# A Nanobody Against a J Domain-Containing Protein

The target was a J domain-containing protein from Solanoideae, possibly one domain of a longer chain. The site comprised helical surfaces and an adjoining loop bearing the histidine-proline-aspartate motif typical of J domains.

Target sequence: MECNRDEAIRAKGIAEQKLMENDISGAHKFALKAQKMYPGLDGLSQFMEVVNVYVAHEKKTRGEVDLYGVLALDPSADDEAVRKQYKKLALALHPDKNKSVGADGAFKIVSEAWSVLYDRSKRAMTEKKRATTNEGVKKPTTTYSRKKKKGESSSH

Starting nanobody: QVQLVESGGGLVQAGGSLRLSCAASGYTSNIVTMGWYRQAPGKERELVAGIFPGIGVTYYADSVKGRFTISRDNAKNTVYLQMNSLKPEDTAVYYCAAVVVGRSVKRYWGQGTQVTVSS

Co-folded model of the target and the binder:
């Protein structure tokens, strides 16, 4: 029998310990080791979803957290794609569905990535409004206008 | 802290309808999901329906799809579960739950409300 179930259980336990110690690369390494030894190990796929979020969160682009990467998206993704990925990941990581070590942290990371991407256009608009006009109204999804404003800024 | 208060349970004949309500109070601004769970005697608690209030997305257990509808009153931090075409197997204590994301992820439960569907 080439089933390494007991060794995969040990490797997953090491990965969990590494994650609790905030050693994300170590957690990923041992989670992958467990997956190679016994891919069908109970709870391993759920734990891999957790670890992948932490790995993406540590990856920097231009010195900043790659929020699109956290959602497994290309930076060119539109609002609908962002919303769809947030739904998918948030459901998979929901505290009642994912009991893995670190699931709460992964759920927070994904939820915050959504919140930041949602608010970036809104915050920039709000700060500009405070400096220039006082309209105060914003719609979260419809104010995601980075695709529109470059070509229309013709004057001044 | 978030507090959740359920109402609307009761006894109903098979094929009938009930509407459950759950009012949230306290630190409600950081609620990411709200939902309904149920637990029949001798069974594990199971998801019934949930909602992400910020994006309006709903999700359902397969056993209730097409019969139950979750909705939210944004003004009052209240979620509803409209339960139609009730069956005896829907008999359970129904719990409201909220997941809050702040410095940590925290889940809050209501006290539960009994739903009994007689044949």
């Amino acid at each position: 029998m080439e089933c390494n179930r007991d060794e995969a259980i040990r490797a997953k336990g090491i990965a969990e310990q590494k994650l609790m110690e905030n050693d994300i690369s170590g957690a990923h390494k041992f989670a992958l080791k467990a997956q190679k030894m016994y891919p069908g190990l109970d709870g391993l796929s759920q734990f891999m979803e957790v670890v992948n979020v932490y790995v993406a969160h540590e990856k920097k682009t231009r010195g900043e957290v790659d929020l699109y990467g956290v959602l497994a998206l290309d930076p060119s993704a539109d609002d609908e794609a962002v919303r769809k990925q947030y739904k998918k990941l948030a459901l998979a990581l929901h505290p009642d569905k994912n009991k893995s070590v670190g699931a709460d942290g992964a759920f927070k990371i994904v939820s915050e990535a959504w919140s930041v991407l949602y608010d970036r256009s809104k915050r920039a608009m709000t700060e500009k409004k405070r400096a220039t006009t006082n309209e105060g109204v914003k719609k979260p999804t419809t104010t995601y206008s980075r695709k529109k404003k470059k070509g229309e800024s013709s004057s001044h | 802290q978030v507090q959740l208060v359920e109402s609307g349970g009761g006894l109903v004949q098979a094929g009938g309808s009930l509407r459950l309500s759950c009012a949230a109070s306290g630190y409600t601004s950081n609620i990411v999901t709200m939902g309904w769970y149920r637990q029949a005697p001798g069974k594990e608690r199971e998801l019934v329906a949930g909602i992400f209030p910020g994006i309006g997305v709903t999700y359902y257990a397969d056993s209730v799809k097409g019969r139950f509808t979750i909705s939210r009153d944004n003004a009052k931090n209240t979620v509803y579960l409209q339960m139609n075409s009730l069956k005896p197997e829907d008999t359970a204590v129904y719990y409201c739950a909220a997941v809050v994301v702040g410095r940590s992820v925290k889940r809050y439960w209501g006290q539960g409300t009994q739903v009994t569907v007689s044949s």

Numbering runs sequentially along each chain, without an antibody scheme. All structures, and all verdicts on whether binding rose, fell or held, were computed rather than measured.

Initially, the binder's CDR2 lay against the target's helix from R83 to L91, and its CDR3 against D104, F107 and K108. The binder's T33, Y37 and R107 engaged the target's loop at H94 and D96.

## Round 1: G54S and G102S

Introducing G54S and G102S gave a predicted improvement in binding. In CDR2, glycine 54 had made no steady contact, whereas serine hydrogen-bonded to the target's W114. In CDR3, position 102 lost its backbone hydrogen bond to the target's K108 and only grazed K108 and E112. The new bond plausibly outweighed that loss, and both replacements entered the running best.

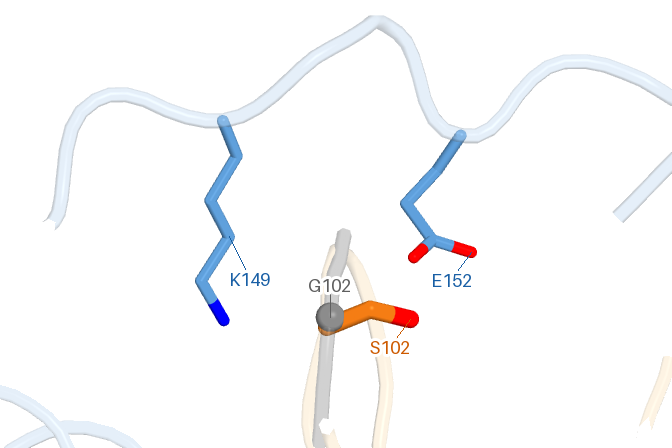
G102S near the target's K149 and E152, with the old side chain gray, the new one orange and target residues blue. The close-ups each come from a single predicted structure, whose polar contacts are dashed; the text goes by what most predictions agree on, which may be fewer bonds.

## Round 2: V99L and V100T

Against the running best, V99L with V100T was predicted to make a better binder. Valine 99 in CDR3 had scarcely reached the target's H94, P95 and F107; the longer leucine packed against all three, probably burying more nonpolar surface. Position 100 made no steady contact either way, while the binder's V101 gained packing on the target's S111. Both replacements were kept.

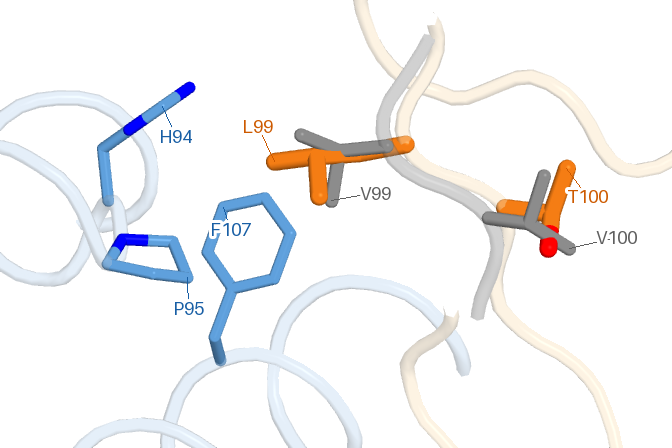
V99L and V100T with the target's H94, P95 and F107.

## Round 3: L99A and V105W

The pair L99A and V105W greatly weakened the predicted interaction and was dropped. No reliable pose emerged. Alanine was probably too short to reproduce leucine's packing, and tryptophan may have been too bulky where the CDR3 valine had met the target's D104 and K108.

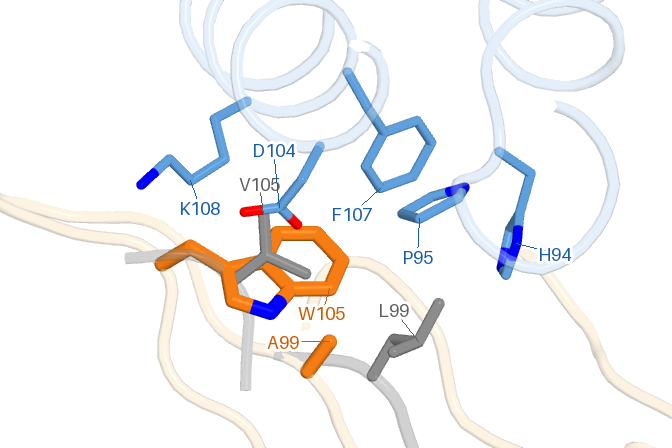
V105W and L99A with the target's H94, P95, D104, F107 and K108.

## Round 4: V32N and T33L

Relative to the running best, V32N with T33L seemed in the model to strongly disfavor complex formation, leaving the pose uncertain. In CDR1, valine had packed on the target's F107, while threonine by now only brushed H94 and F107. Polar asparagine may have suited the aromatic ring poorly, or leucine may have crowded the histidine. Neither was kept.

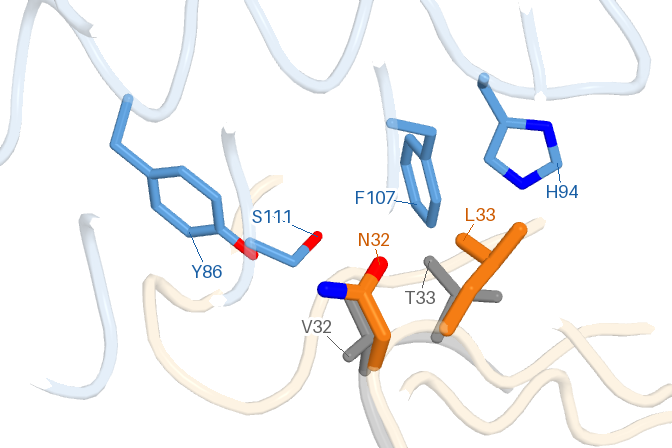
V32N and T33L, overlaid on the earlier pose, with the target's Y86, H94, F107 and S111.

## Round 5: L99M and R107E

When L99M and R107E were introduced, predicted binding declined sharply, and the pair was discarded. The binder could not be placed with confidence. Its R107 had formed a salt bridge with the target's D96, which glutamate would be expected to repel. Flexible methionine may also have packed less snugly than leucine.

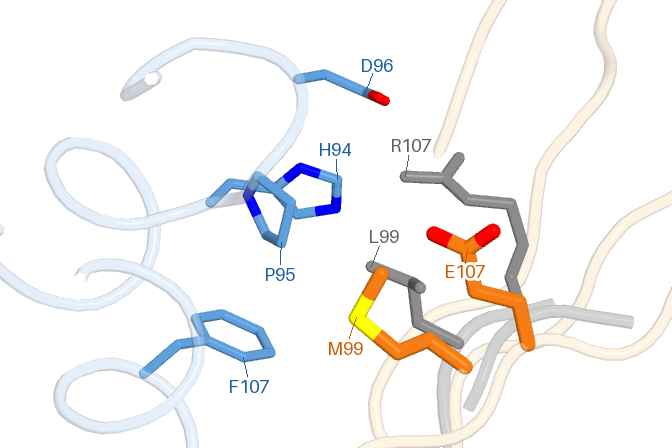
L99M and R107E with the target's H94, P95, D96 and F107.

## Round 6: V32Y, F52Y and I55P

Introducing V32Y, F52Y and I55P brought a steep predicted decline, with no trustworthy pose, and none was retained. The binder's I55 had packed on the target's R83, Y86, K87 and W114, with a backbone hydrogen bond to R83. Proline constrains the backbone and lacks an amide hydrogen. The tyrosines may also have crowded the target's F107, which both original residues touched.

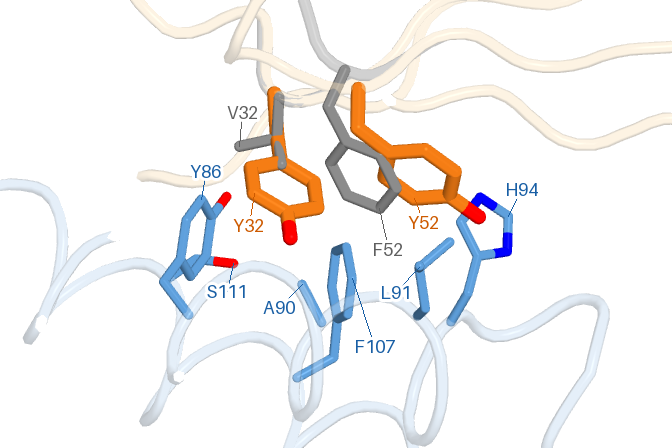
F52Y and V32Y, overlaid on the earlier pose, with the target's Y86, A90, L91, H94, F107 and S111.

## Round 7: Y59Q and R107N

Against the running best, Y59Q with R107N was predicted to make a far poorer binder, and was rejected. Its position on the target was unresolved. The CDR2 tyrosine had packed on the target's L91 and hydrogen-bonded to H94. Glutamine offered no ring for packing, and neutral asparagine could not preserve the salt bridge to the target's D96.

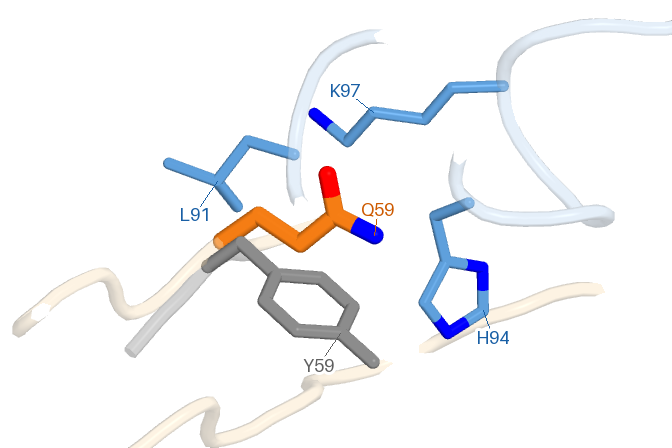
Y59Q, overlaid on the earlier pose, with the target's L91, H94 and K97.

## Round 8: T33D, F52L and S104E

Together, T33D, F52L and S104E greatly strengthened the predicted interaction. Aspartate 33 hydrogen-bonded to the target's H94, which threonine had only brushed; a carboxylate is a good partner for histidine. Leucine 52 retained the target's L91 but gave up phenylalanine's contacts with A90 and F107. The binder's S54 gained packing on the target's W114, while position 104 still only grazed the target's K108. All three were carried forward, their separate contributions unresolved.

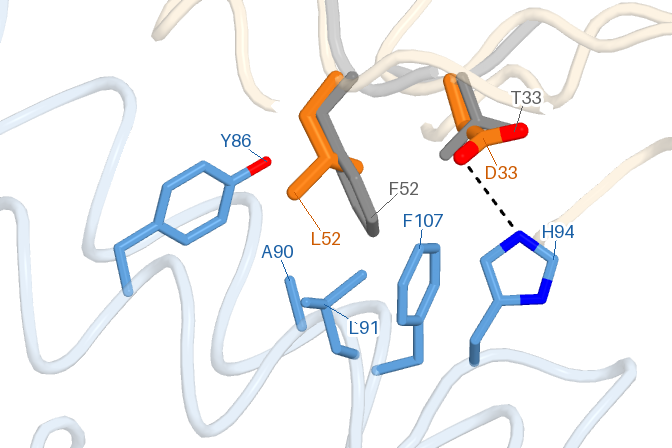
F52L and T33D with the target's Y86, A90, L91, H94 and F107.

## Round 9: D33S, S54T and R103L

Relative to the new running best, D33S, S54T and R103L seemed to disfavor the modelled complex, and were set aside. Serine 33 still hydrogen-bonded to the target's H94, threonine 54 kept both bond and packing at W114, and position 103 stayed marginal to K108. These contacts did not explain the decline.

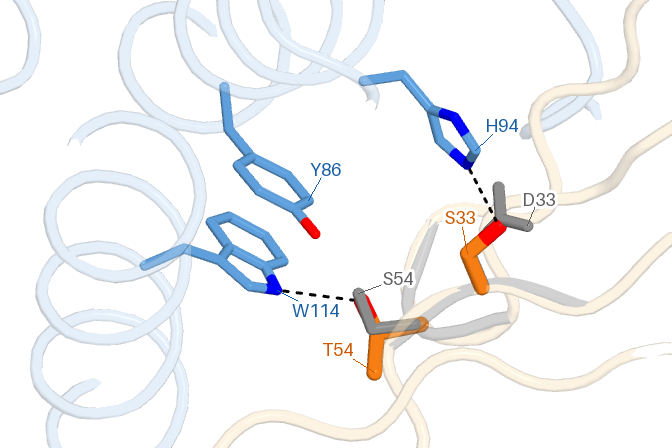
S54T and D33S, with the old binder overlaid on the new pose, beside the target's Y86, H94 and W114.

## Round 10: L99F and R103T

When L99F and R103T were introduced, predicted binding fell heavily. Phenylalanine retained the target's H94 and P95 but met D96 instead of F107, and the binder's Y59 gained packing on the target's K97. Position 103 remained peripheral. The larger ring may have fitted poorly in leucine's place, and neither replacement was kept.

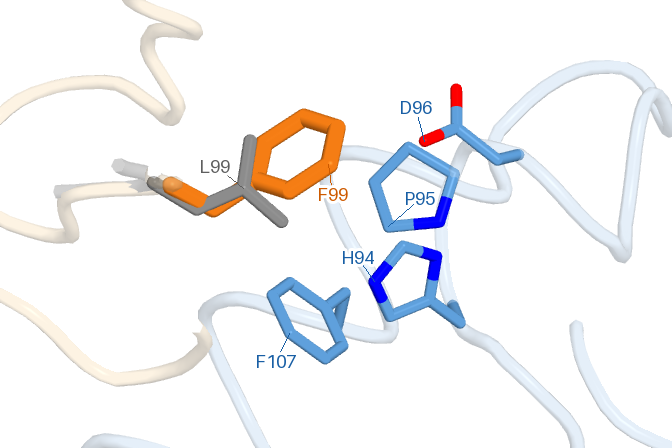
L99F with the target's H94, P95, D96 and F107.

## Round 11: S102G and E104S

Introducing S102G and E104S produced essentially no shift in predicted binding, so the running best stood. Before and after, both CDR3 positions only skimmed the target's K108, and position 102 also E112. Restoring these starting residues suggested that the earlier gains had come mainly from their companion replacements.

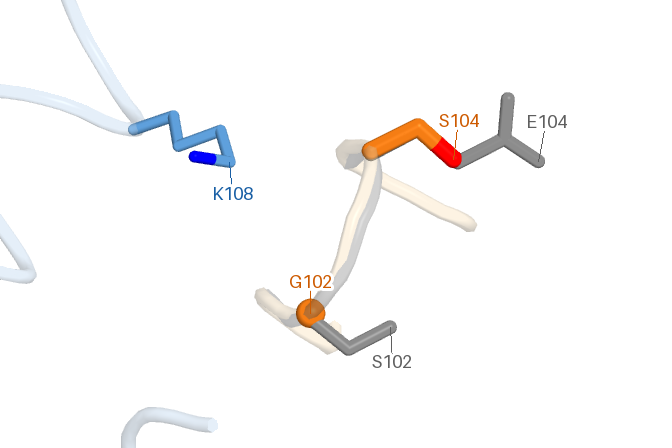
S102G and E104S, with the old binder overlaid on the new pose, beside the target's K108.

## Round 12: V101W and V105M

Against the running best, V101W with V105M was predicted to make a much poorer binder, without a dependable pose. Both CDR3 valines had packed on the target's F107 and K108, and V101 also on S111. Larger side chains may have prevented close approach to this helix. The valines stayed.

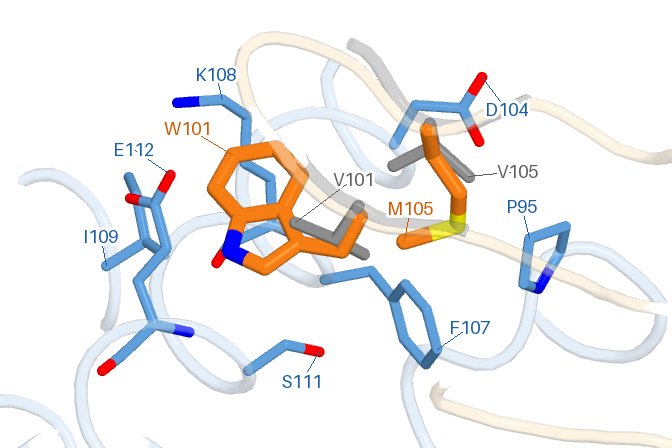
V101W and V105M, overlaid on the earlier pose, with the target's P95, D104, F107, K108, I109, S111 and E112.

## Round 13: S102G and R103S

The pair S102G and R103S left the predicted interaction about the same and was not adopted. Both positions kept only glancing contact near the target's K108, suggesting that arginine's charge contributed little at this edge.

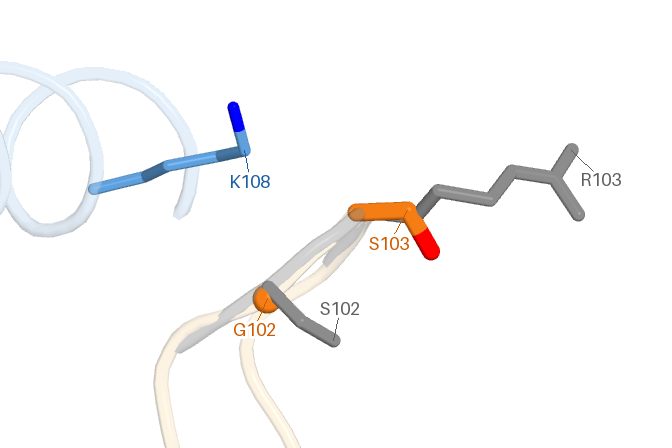
S102G and R103S with the target's K108.

## Round 14: I55R and S102D

Relative to the running best, I55R with S102D seemed to strongly disfavor the computed complex, and was abandoned. No convincing pose was found. Arginine would have brought positive charge to where isoleucine packed against the target's R83 and K87. Aspartate, replacing a peripheral serine, might also have been repelled by the target's E112.

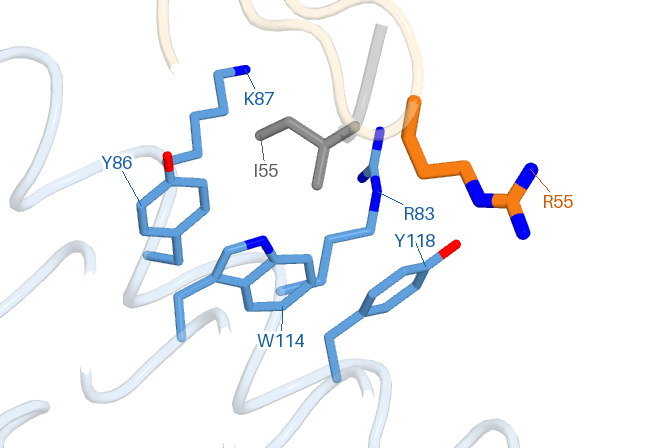
I55R, overlaid on the earlier pose, with the target's R83, Y86, K87, W114 and Y118.

## Round 15: Y59V and L99T

When Y59V and L99T were introduced, predicted binding declined markedly, and both were discarded. Valine kept the target's L91 but lost the hydrogen bond to H94. Threonine barely reached the target's H94 and F107 and lost P95. The binder's L52 and V101 also lost packing on the target's L91 and S111, respectively, suggesting that the shorter side chains loosened the wider interface.

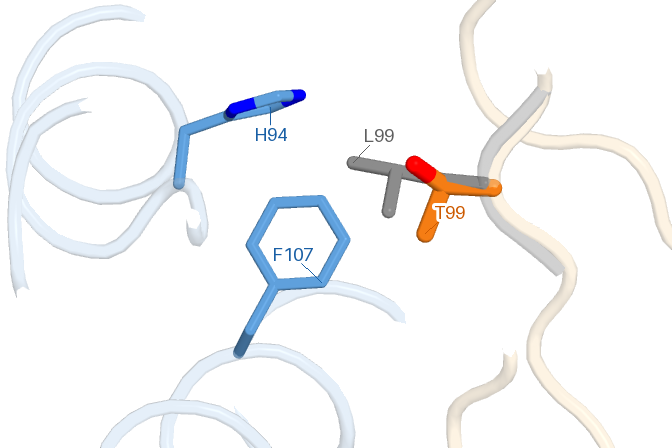
L99T, with the old binder overlaid on the new pose, beside the target's H94 and F107.

## Round 16: L52M and S102Y

Introducing L52M and S102Y led to a large predicted decline, and neither was retained. Methionine packed on the target's A90 and F107 instead of L91, while tyrosine, like serine, only grazed K108 and E112. Losing the L91 contact may have mattered, although tyrosine's bulk could not be excluded.

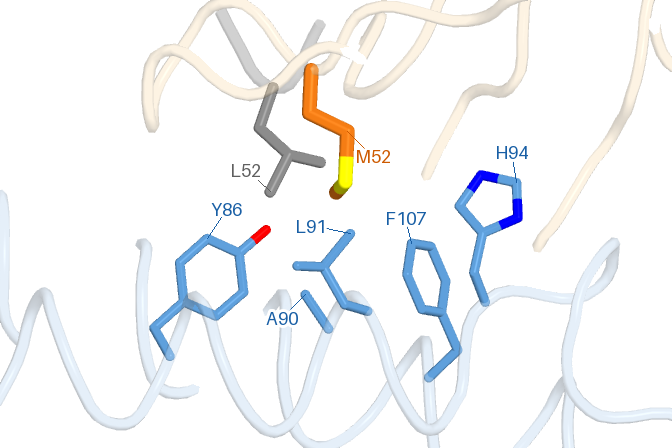
L52M with the target's Y86, A90, L91, H94 and F107.

## Round 17: D33S and L52R

Against the running best, D33S with L52R was predicted to make a far poorer binder, of uncertain pose, and was rejected. Serine 33 had preserved the bond to the target's H94 in round 9, so suspicion fell more on arginine, a charged substitute for leucine beside the target's nonpolar L91.

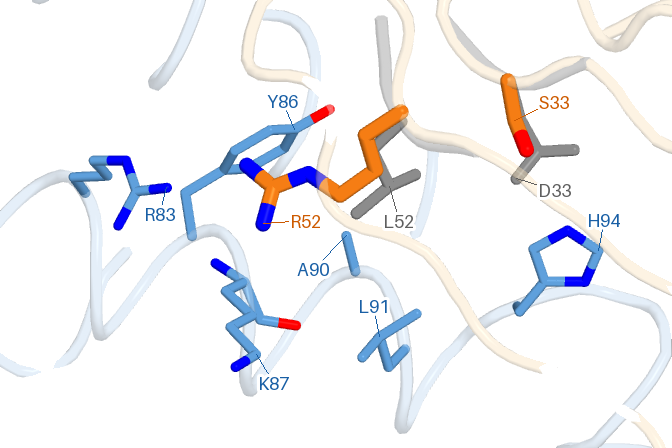
L52R and D33S, overlaid on the earlier pose, with the target's R83, Y86, K87, A90, L91 and H94.

## The resulting design

The best design came from round 8 and carried T33D, F52L, G54S, V99L, V100T, G102S and S104E. It was predicted to bind far better than the starting nanobody, with a confidently modelled interface.

Final sequence: QVQLVESGGGLVQAGGSLRLSCAASGYTSNIVDMGWYRQAPGKERELVAGILPSIGVTYYADSVKGRFTISRDNAKNTVYLQMNSLKPEDTAVYYCAALTVSREVKRYWGQGTQVTVSS

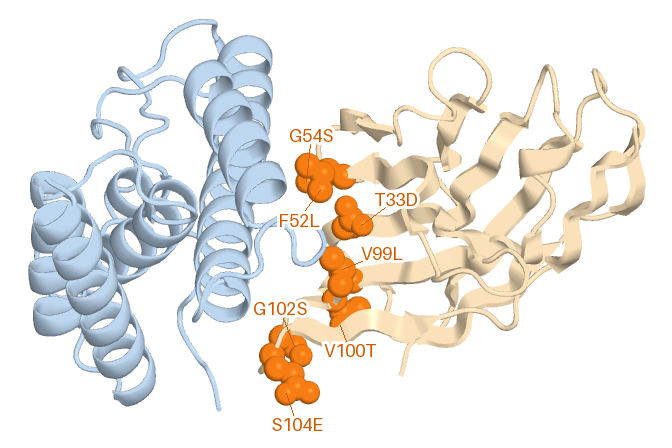
The final complex, with the target pale blue, the binder pale orange and side chains that differ from the start as orange spheres.

## What the target wants

The predictions favored polar partners for the target's loop: the binder's D33 and Y59 hydrogen-bonding to H94, and its Y37 and positively charged R107 engaging D96. Serine at binder position 54 supplied a hydrogen bond to the target's W114.

Elsewhere they favored modest aliphatic side chains: leucine 99 against the target's H94, P95 and F107, leucine 52 against L91, isoleucine 55 among R83, Y86, K87 and W114, valine 57 on K87, and valines 32, 101 and 105 around F107. Binder positions 102 to 104 were peripheral and accepted small residues.

Because replacements came in groups, the cautions remain inferences. The predictions argued against shrinking or enlarging the binder's L99, adding bulk at the valines around the target's F107, placing arginine at binder position 52 or 55, and giving up the binder's Y59 or the positive charge of its R107.